The target is a PilT protein domain protein, or possibly one domain of it, with this sequence: MRVLLDTHALVWAATTPERLGSGADVLADADVRLVSAVSIWELAIKQHLGKLSVGSDVRVWTRRVTSELVLDHLPVTADHAAAVEHLPDVHRDPFDRLLVAQAVAEGAVLLTADDRLTAYGDVVRLVG

The starting design is a 68-residue helical minibinder: MSRSEARRENRERERELRERANEDPKYSRVFDDQQELFEELVAEATSDDKVAAIKRLFDDIYEWLLDN

The predicted pose of the binder on its target:
């Protein structure tokens, strides 16, 4: 199974994996574990604005976490971005919508702590 | 929408958003970084329909960041 971590699930996996609950087993058993450039972009913006902190420079943090958790980078493509408008209007967070669009395009399951995203269907799995 | 139209409208939108952020230097870097990604995706897009979709996505991102 291919999995894609949403931004908060990524931070939990890196810092407090017990918060994932059964999602930790899903992550450990996955064939491919993806981290999206969208999540890194969101982290960089929000840390720069003072809305969250990963405790270090986001690029350094990402390199370490990617190595430790054996994650594959998923870049954002024009096709990923263009697919967002085809998603149902179930919520408004464009970072989350782009992650869902990427999960669909890549044949991955999006792991998220946000129960609102379960409205997108089986492409989303709630963790935590 | 053509690439040149999308780039022009995105720059105009960015100027409006910088004004709403009261020219806050903290937001200046955020807008610059978003502009760079926008340009990369628009250059990659293979059709005018995809360019328009990318433009609409970035409009939503800009508004989201100012409101949240």
């Amino acid at each position: 199974m291919r999995v894609l971590l949403d931004t908060h699930a990524l931070v939990w996996a890196a810092t407090t994996p017990e918060r994932l609950g059964s999602g930790a087993d899903v992550l450990a058993d996955a064939d491919v574990r993806l981290v999206s450039a969208v999540s890194i972009w969101e982290l960089a913006i929000k840390q720069h604005l003072g809305k969250l902190s990963v405790g270090s420079d986001v690029r350094v943090w990402t390199r370490r976490v990617t190595s430790e958790l054996v994650l594959d980078h998923l870049p954002v493509t024009a096709d990923h971005a263009a697919a967002v408008e085809h998603l149902p209007d179930v919520h408004r967070d464009p970072f989350d919508r782009l992650l869902v669009a990427q999960a669909v395009a890549e044949g991955a399951v999006l792991l998220t702590a946000d129960d609102r995203l379960t409205a997108y269907g089986d492409v989303v799995r709630l963790v935590g | 929408m053509s690439r040149s139209e999308a780039r022009r409208e995105n720059r105009e939108r960015e100027r409006e958003l910088r004004e709403r952020a009261n020219e806050d230097p903290k937001y200046s870097r955020v807008f610059d970084d978003q502009q760079e990604l926008f340009e990369e995706l628009v250059a990659e897009a293979t059709s005018d329909d995809k360019v328009a979709a990318i433009k609409r996505l970035f409009d939503d991102i800009y508004e989201w960041l100012l409101d949240n």

At one end of the binding site, the target offers the largely nonpolar side chains of W41, I45 and L49, along with H48 and K51. Another stretch runs from target V76 to E85, where small and nonpolar residues alternate with the acidic D79 and E85. Target R92, D93, P94, F95 and L98 complete the site, which the binder meets mainly with its second and third helices.

All structures and binding changes described here come from computation, and none has been measured. Each mutant is built on, and compared with, the working design, meaning the best design so far.

## Mutant 1: I61F

Could I61F, in the third helix, cost the binder some of its grip on the target?

Result: Yes, the predicted grip loosens. Binder I61 rests against target W41 and P94, and phenylalanine keeps both while also reaching F95 and L98. Nearby, however, binder W64 gives up target R92 and D93 and meets K46, while binder E44 loses its hydrogen bond to the backbone of target A78. The larger ring may gain its contacts by disturbing the fit elsewhere. The working design keeps I61.

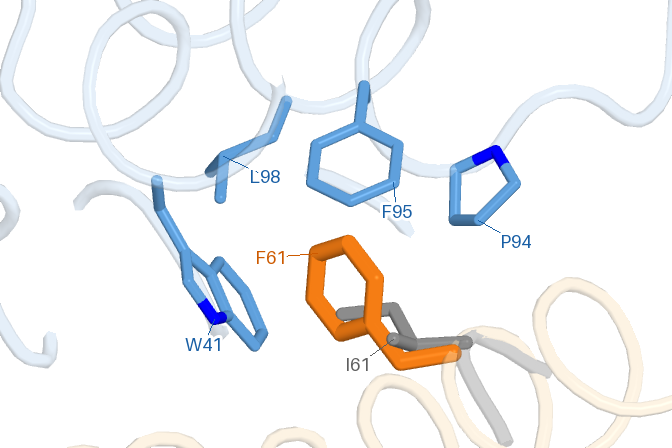
I61F, with the old side chain in gray, the new one in orange, and target W41, P94, F95 and L98 in blue. Only one of the repeated predictions is pictured each time, with dashes for its possible hydrogen bonds; the text goes by what most predictions agree on, which may be fewer bonds.

## Mutant 2: Q34F

How would you rate Q34F, in the second helix: helpful, harmful or neutral?

Result: About neutral, as modelled. Binder Q34 lies against target W41, whereas phenylalanine meets target I45 and F95. Meanwhile, binder F58 and I61 lose touch with target W41, and binder L65 with target I45. An aromatic ring suits this nonpolar patch, but the gains and losses may cancel. The substitution is not kept.

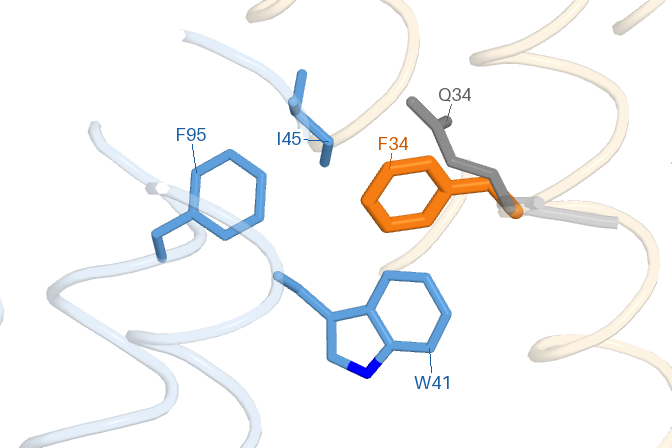
Q34F with target W41, I45 and F95.

## Mutant 3: Q34L and L37I

Is there any binding penalty from making Q34L and L37I together in the second helix?

Result: None; the prediction is a large bonus. Binder position 34 trades a polar amide beside target W41 for a leucine against target I45, and position 37 stays on W41 as an isoleucine. Binder I61 picks up target F95, although it and binder F58 both leave W41. A better match between nonpolar surfaces is a plausible reason, but neither substitution can take the credit alone. Both enter the working design.

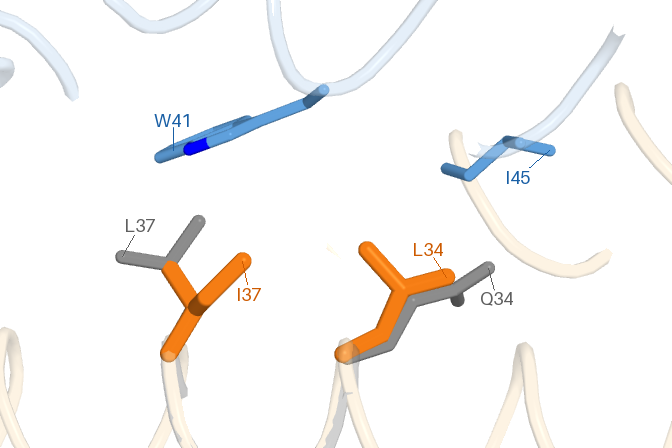
Q34L and L37I with target W41 and I45.

## Mutant 4: E44I

Where does E44I, in the second helix, stand relative to the working design?

Result: Far behind it in predicted binding. Binder E44 sits against target T77 and A78 and forms a hydrogen bond with the A78 backbone, which an isoleucine side chain cannot do. Losing that anchor may matter, but the mutant cannot be placed reliably on the target, so its contacts are unknown. E44 stays.

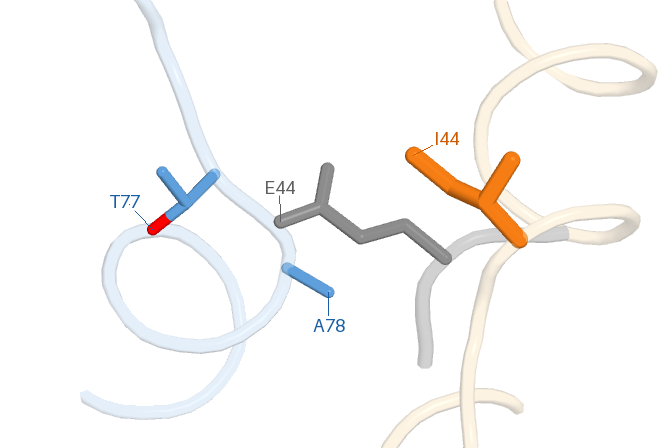
E44I with target T77 and A78.

## Mutant 5: L65M and N68F

Suppose L65M goes into the third helix and N68F into the binder's tail. Would that be an upgrade?

Result: No, it is a predicted downgrade. Binder L65 touches target I45 and F95, while methionine keeps only I45. Binder F68 retains the backbone hydrogen bond to target K51 and adds contact with target I45, K46 and L49, as binder K26 loses L49. The new packing at the tail apparently fails to make up for what is lost, though this pair alone cannot show which substitution is responsible. Neither is kept.

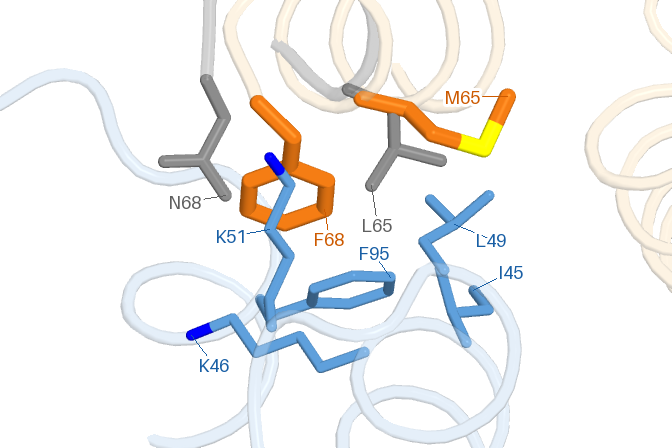
L65M and N68F with target I45, K46, L49, K51 and F95.

## Mutant 6: I61M

What is the net effect on binding of I61M, in the third helix?

Result: Essentially none is predicted. Methionine touches target P94 and F95 just as isoleucine does, and elsewhere binder K26 slips off target L49. A flexible nonpolar chain may adapt to this space more easily than the rigid phenylalanine tried on the starting design. The working design is unchanged.

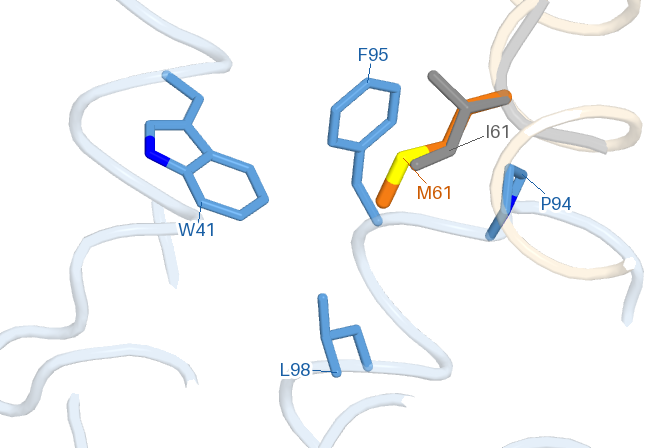
I61M with target W41, P94, F95 and L98.

## Mutant 7: W64R

Could W64R, in the third helix, loosen the binder's hold?

Result: Yes, the modelled hold is much weaker. Binder W64 spreads across target R92, D93, P94 and F95. Arginine forms a salt bridge with D93 and keeps P94, but loses R92 and F95 and brings its positive charge close to target K46. Binder I61 also loses target F95, and binder K26 loses target L49, while binder L65 and N68 gain contacts with target K51. The salt bridge seems a poor replacement for a broad ring, especially with a like charge nearby. W64 stays.

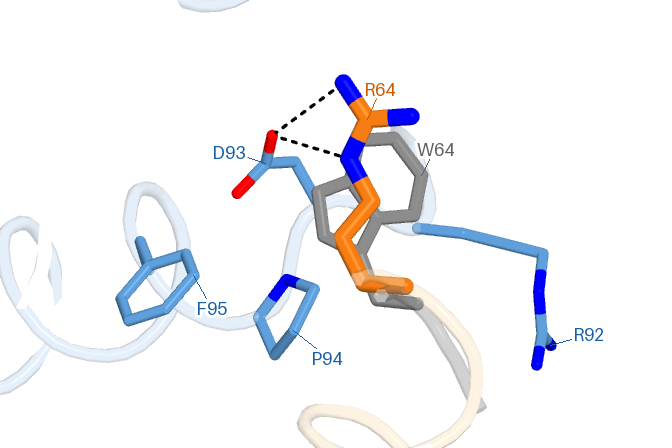
W64R with target R92, D93, P94 and F95.

## Mutant 8: K26R

Does K26R, in the second helix, help, hurt or make no difference?

Result: It makes little computed difference. Both side chains are positive, and the hydrogen bond from the binder's backbone to target H48 survives. Arginine replaces lysine's packing against target L49 with a hydrogen bond to that residue's backbone, apparently an even trade. The working design keeps K26.

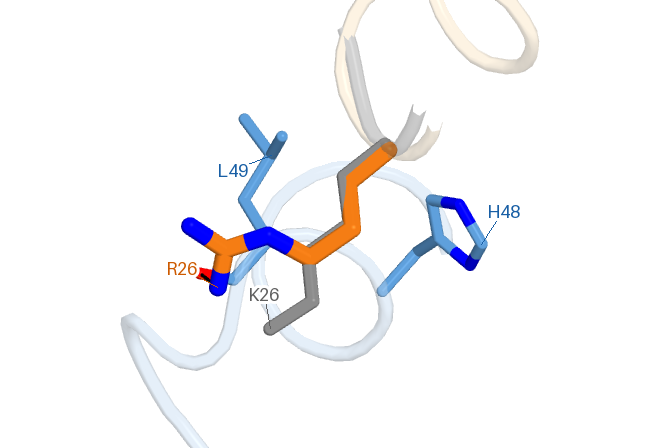
K26R with target H48 and L49.

## Mutant 9: A53V and D60L

Do A53V and D60L, both in the third helix, carry a binding penalty?

Result: Yes, a large one is predicted. Binder A53 nestles against target A82 and E85, while binder D60 only grazes target P94. Valine may be too bulky for the space that alanine fills, and leucine removes a charge at the edge of the interface. The mutant has no dependable modelled position on the target, however, so contacts cannot settle the cause. Both substitutions are dropped.

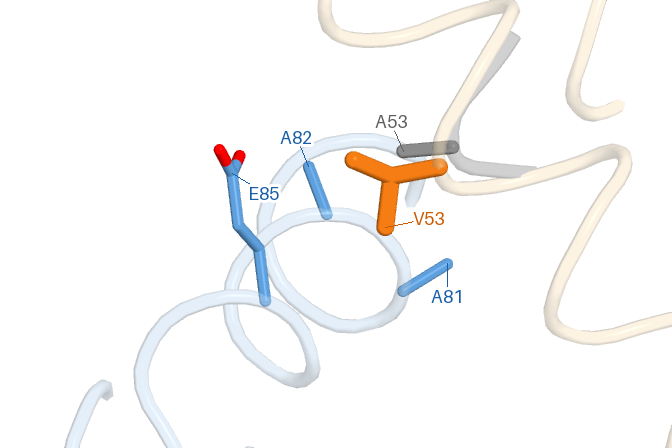
A53V with target A81, A82 and E85.

## Mutant 10: I37V and L57M

With I37V in the second helix and L57M in the third, is the mutant ahead of, behind or level with the working design?

Result: Far behind in expected binding. Binder position 37 still touches target W41, and position 57 still meets target A81, V84 and L98. The losses appear elsewhere, between binder I61 and target F95 and between binder K26 and target L49. A smaller valine and a longer, unbranched methionine may fit the same partners less snugly, but the contacts do not readily explain so large a drop. Neither is carried forward.

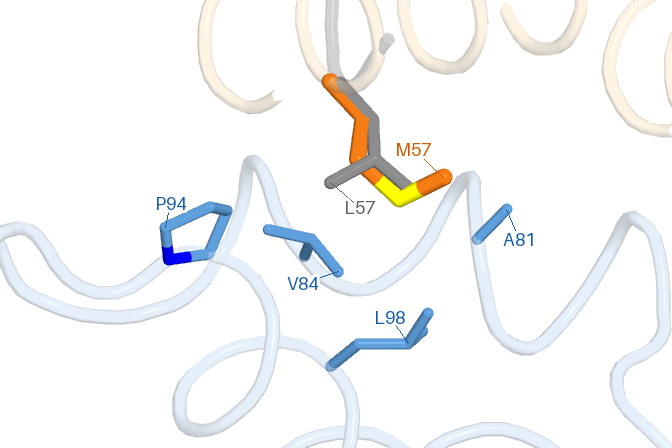
L57M with target A81, V84, P94 and L98.

## Mutant 11: I37A

Suppose I37A is swapped into the second helix. Is that an upgrade for binding?

Result: No, it is modelled as a downgrade. Alanine still touches target W41, but a methyl group offers the ring much less surface than isoleucine does, which probably accounts for the loss. This deeper cut costs less than I37V and L57M together, hinting that L57M contributes to that pair's result. I37 stays.

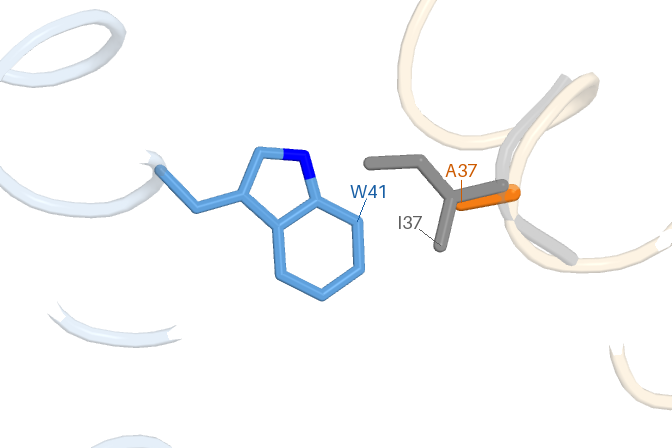
I37A with target W41.

## Mutant 12: L65M

What is the net effect when the working design takes L65M alone?

Result: A net loss in predicted binding. As in mutant 5, this third-helix methionine keeps target I45 but loses F95, and binder K26 leaves target L49. That last contact also disappears with the neutral I61M, so the likelier cause is that branched leucine bridges I45 and F95 better. L65M is thus enough to set the design back without N68F, and it is not kept.

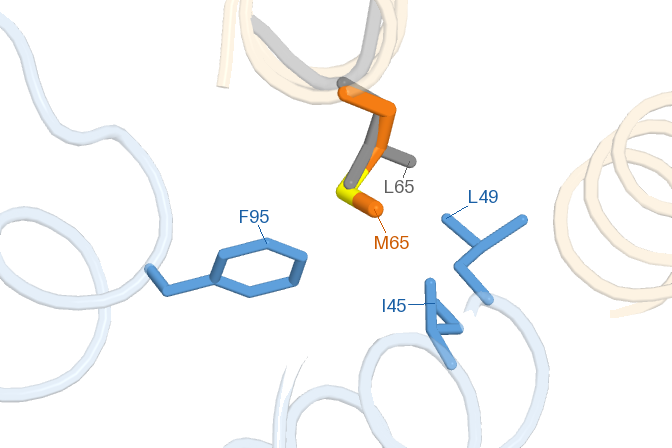
L65M with target I45, L49 and F95.

## Mutant 13: L34K and N68E

Could L34K in the second helix, together with N68E in the tail, cost the binder some grip?

Result: Yes, the computed grip loosens greatly. Binder L34 leans on target I45, whereas lysine finds no lasting partner. Binder E68 only brushes target K51 despite their opposite charges, and the backbone hydrogen bond made by N68 is gone. Binder F58 and I61 regain target W41, evidently without making up the difference. The lost nonpolar contact, the lost hydrogen bond or both could be responsible. The working design takes neither substitution.

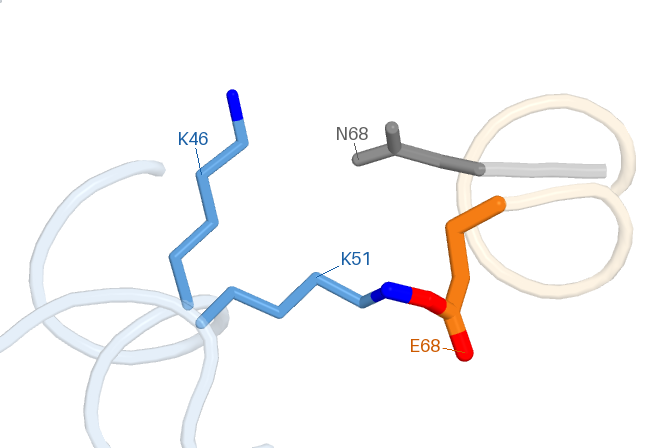
N68E with target K46 and K51.

## Mutant 14: I54L and R56M

How would you rate the third-helix pair I54L and R56M: helpful, harmful or neutral?

Result: Very harmful to predicted binding. Binder position 54 shifts its contact from target A78 to A81. Binder R56 forms a salt bridge with target E85, which the uncharged methionine hardly reaches. Either the altered packing or the missing charge pair might explain the drop, and this mutant cannot separate them. Both are set aside.

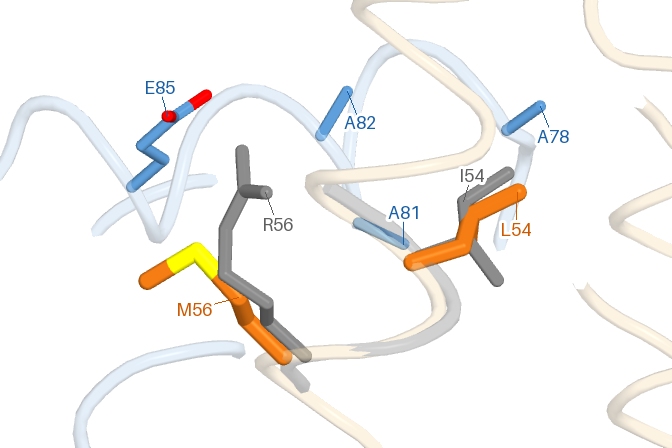
I54L and R56M with target A78, A81, A82 and E85.

## Mutant 15: R29D and R56H

Is there any binding penalty from R29D in the second helix combined with R56H in the third?

Result: None; a bonus is predicted. Binder R29 lies against target H48, and aspartate keeps that contact while adding a hydrogen bond. Binder H56 gives up the salt bridge to target E85 and has no consistent contact. Elsewhere, binder Y27 and the backbone of binder L65 gain hydrogen bonds to target K51, while binder K26 loses its backbone hydrogen bond to target H48 and its contact with L49.

The new hydrogen bonds are a plausible source of the gain, although neither substitution is tested alone. The E85 salt bridge looks dispensable here, which casts some suspicion on I54L in mutant 14. Both R29D and R56H join the working design.

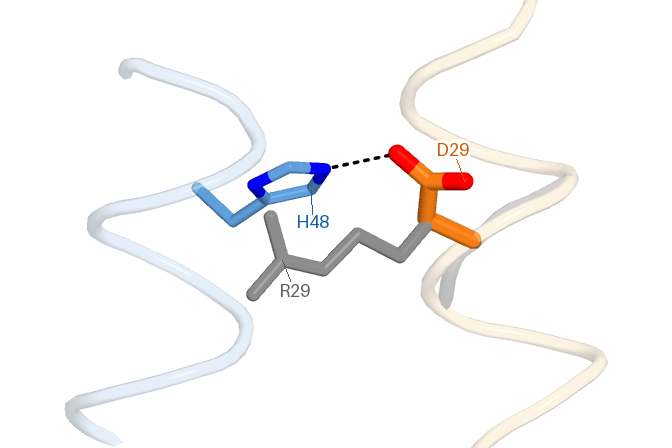
R29D with target H48.

## Mutant 16: E14V

Where does E14V, in the first helix, stand relative to the working design?

Result: Ahead of it in predicted binding. Neither glutamate nor valine at binder position 14 stays in touch with the target, so the contacts do not explain the gain. An indirect effect through the binder's charge or the arrangement of its helices is possible. E14V is carried forward.

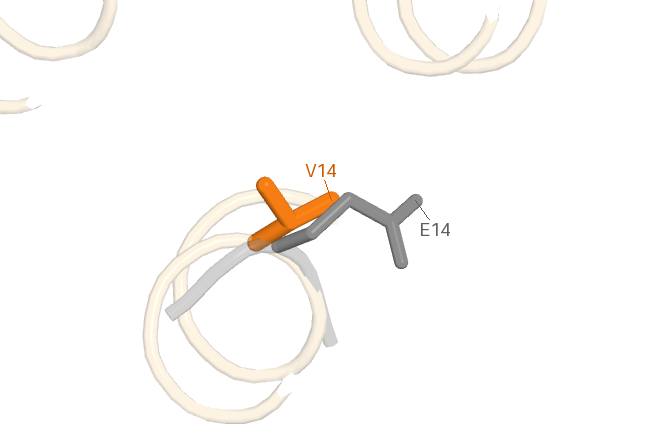
E14V, with no target residue close enough to be drawn.

## The final design

The best design overall carries E14V, R29D, Q34L, L37I and R56H. It is predicted to bind far better than the starting design, and its interface is modelled with confidence.

Its sequence is: MSRSEARRENRERVRELRERANEDPKYSDVFDDLQEIFEELVAEATSDDKVAAIKHLFDDIYEWLLDN

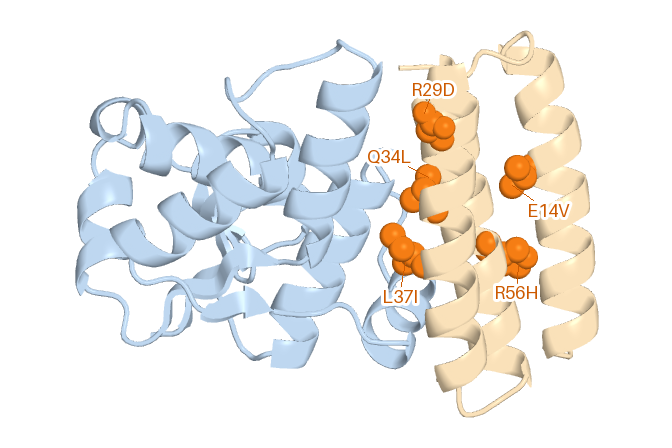
The whole final complex, with the target in pale blue, the binder in pale orange and the side chains that differ from the start as orange spheres.

## What this target wants from a binder

The predictions favor a closely fitted nonpolar core. On the second helix, binder V30 and L34 cover target I45, and binder I37 meets target W41, where alanine does worse. On the third, binder L57 sits against target A81, V84 and L98, and binder L65 bridges target I45 and F95 better than methionine does. Binder position 61 accepts isoleucine or methionine beside target P94 and F95, and position 64 favors tryptophan's broad ring over arginine across target R92 to F95.

Around that core, the predictions favor polar anchors: binder E44 to the backbone of target A78, binder D29 to target H48, and the backbone of the binder's last few residues to target K51. The salt bridge from binder K50 to target D79 persists but is untested, whereas the one to target E85 can be given up.

They argue against phenylalanine at binder position 61 and isoleucine at 44. They also disfavor the pairs A53V with D60L, I37V with L57M, L34K with N68E, and I54L with R56M, though the blame within each remains uncertain. On this target, a side chain that reaches more residues does not reliably improve predicted binding, so judge each substitution by what happens to the contacts around it as well.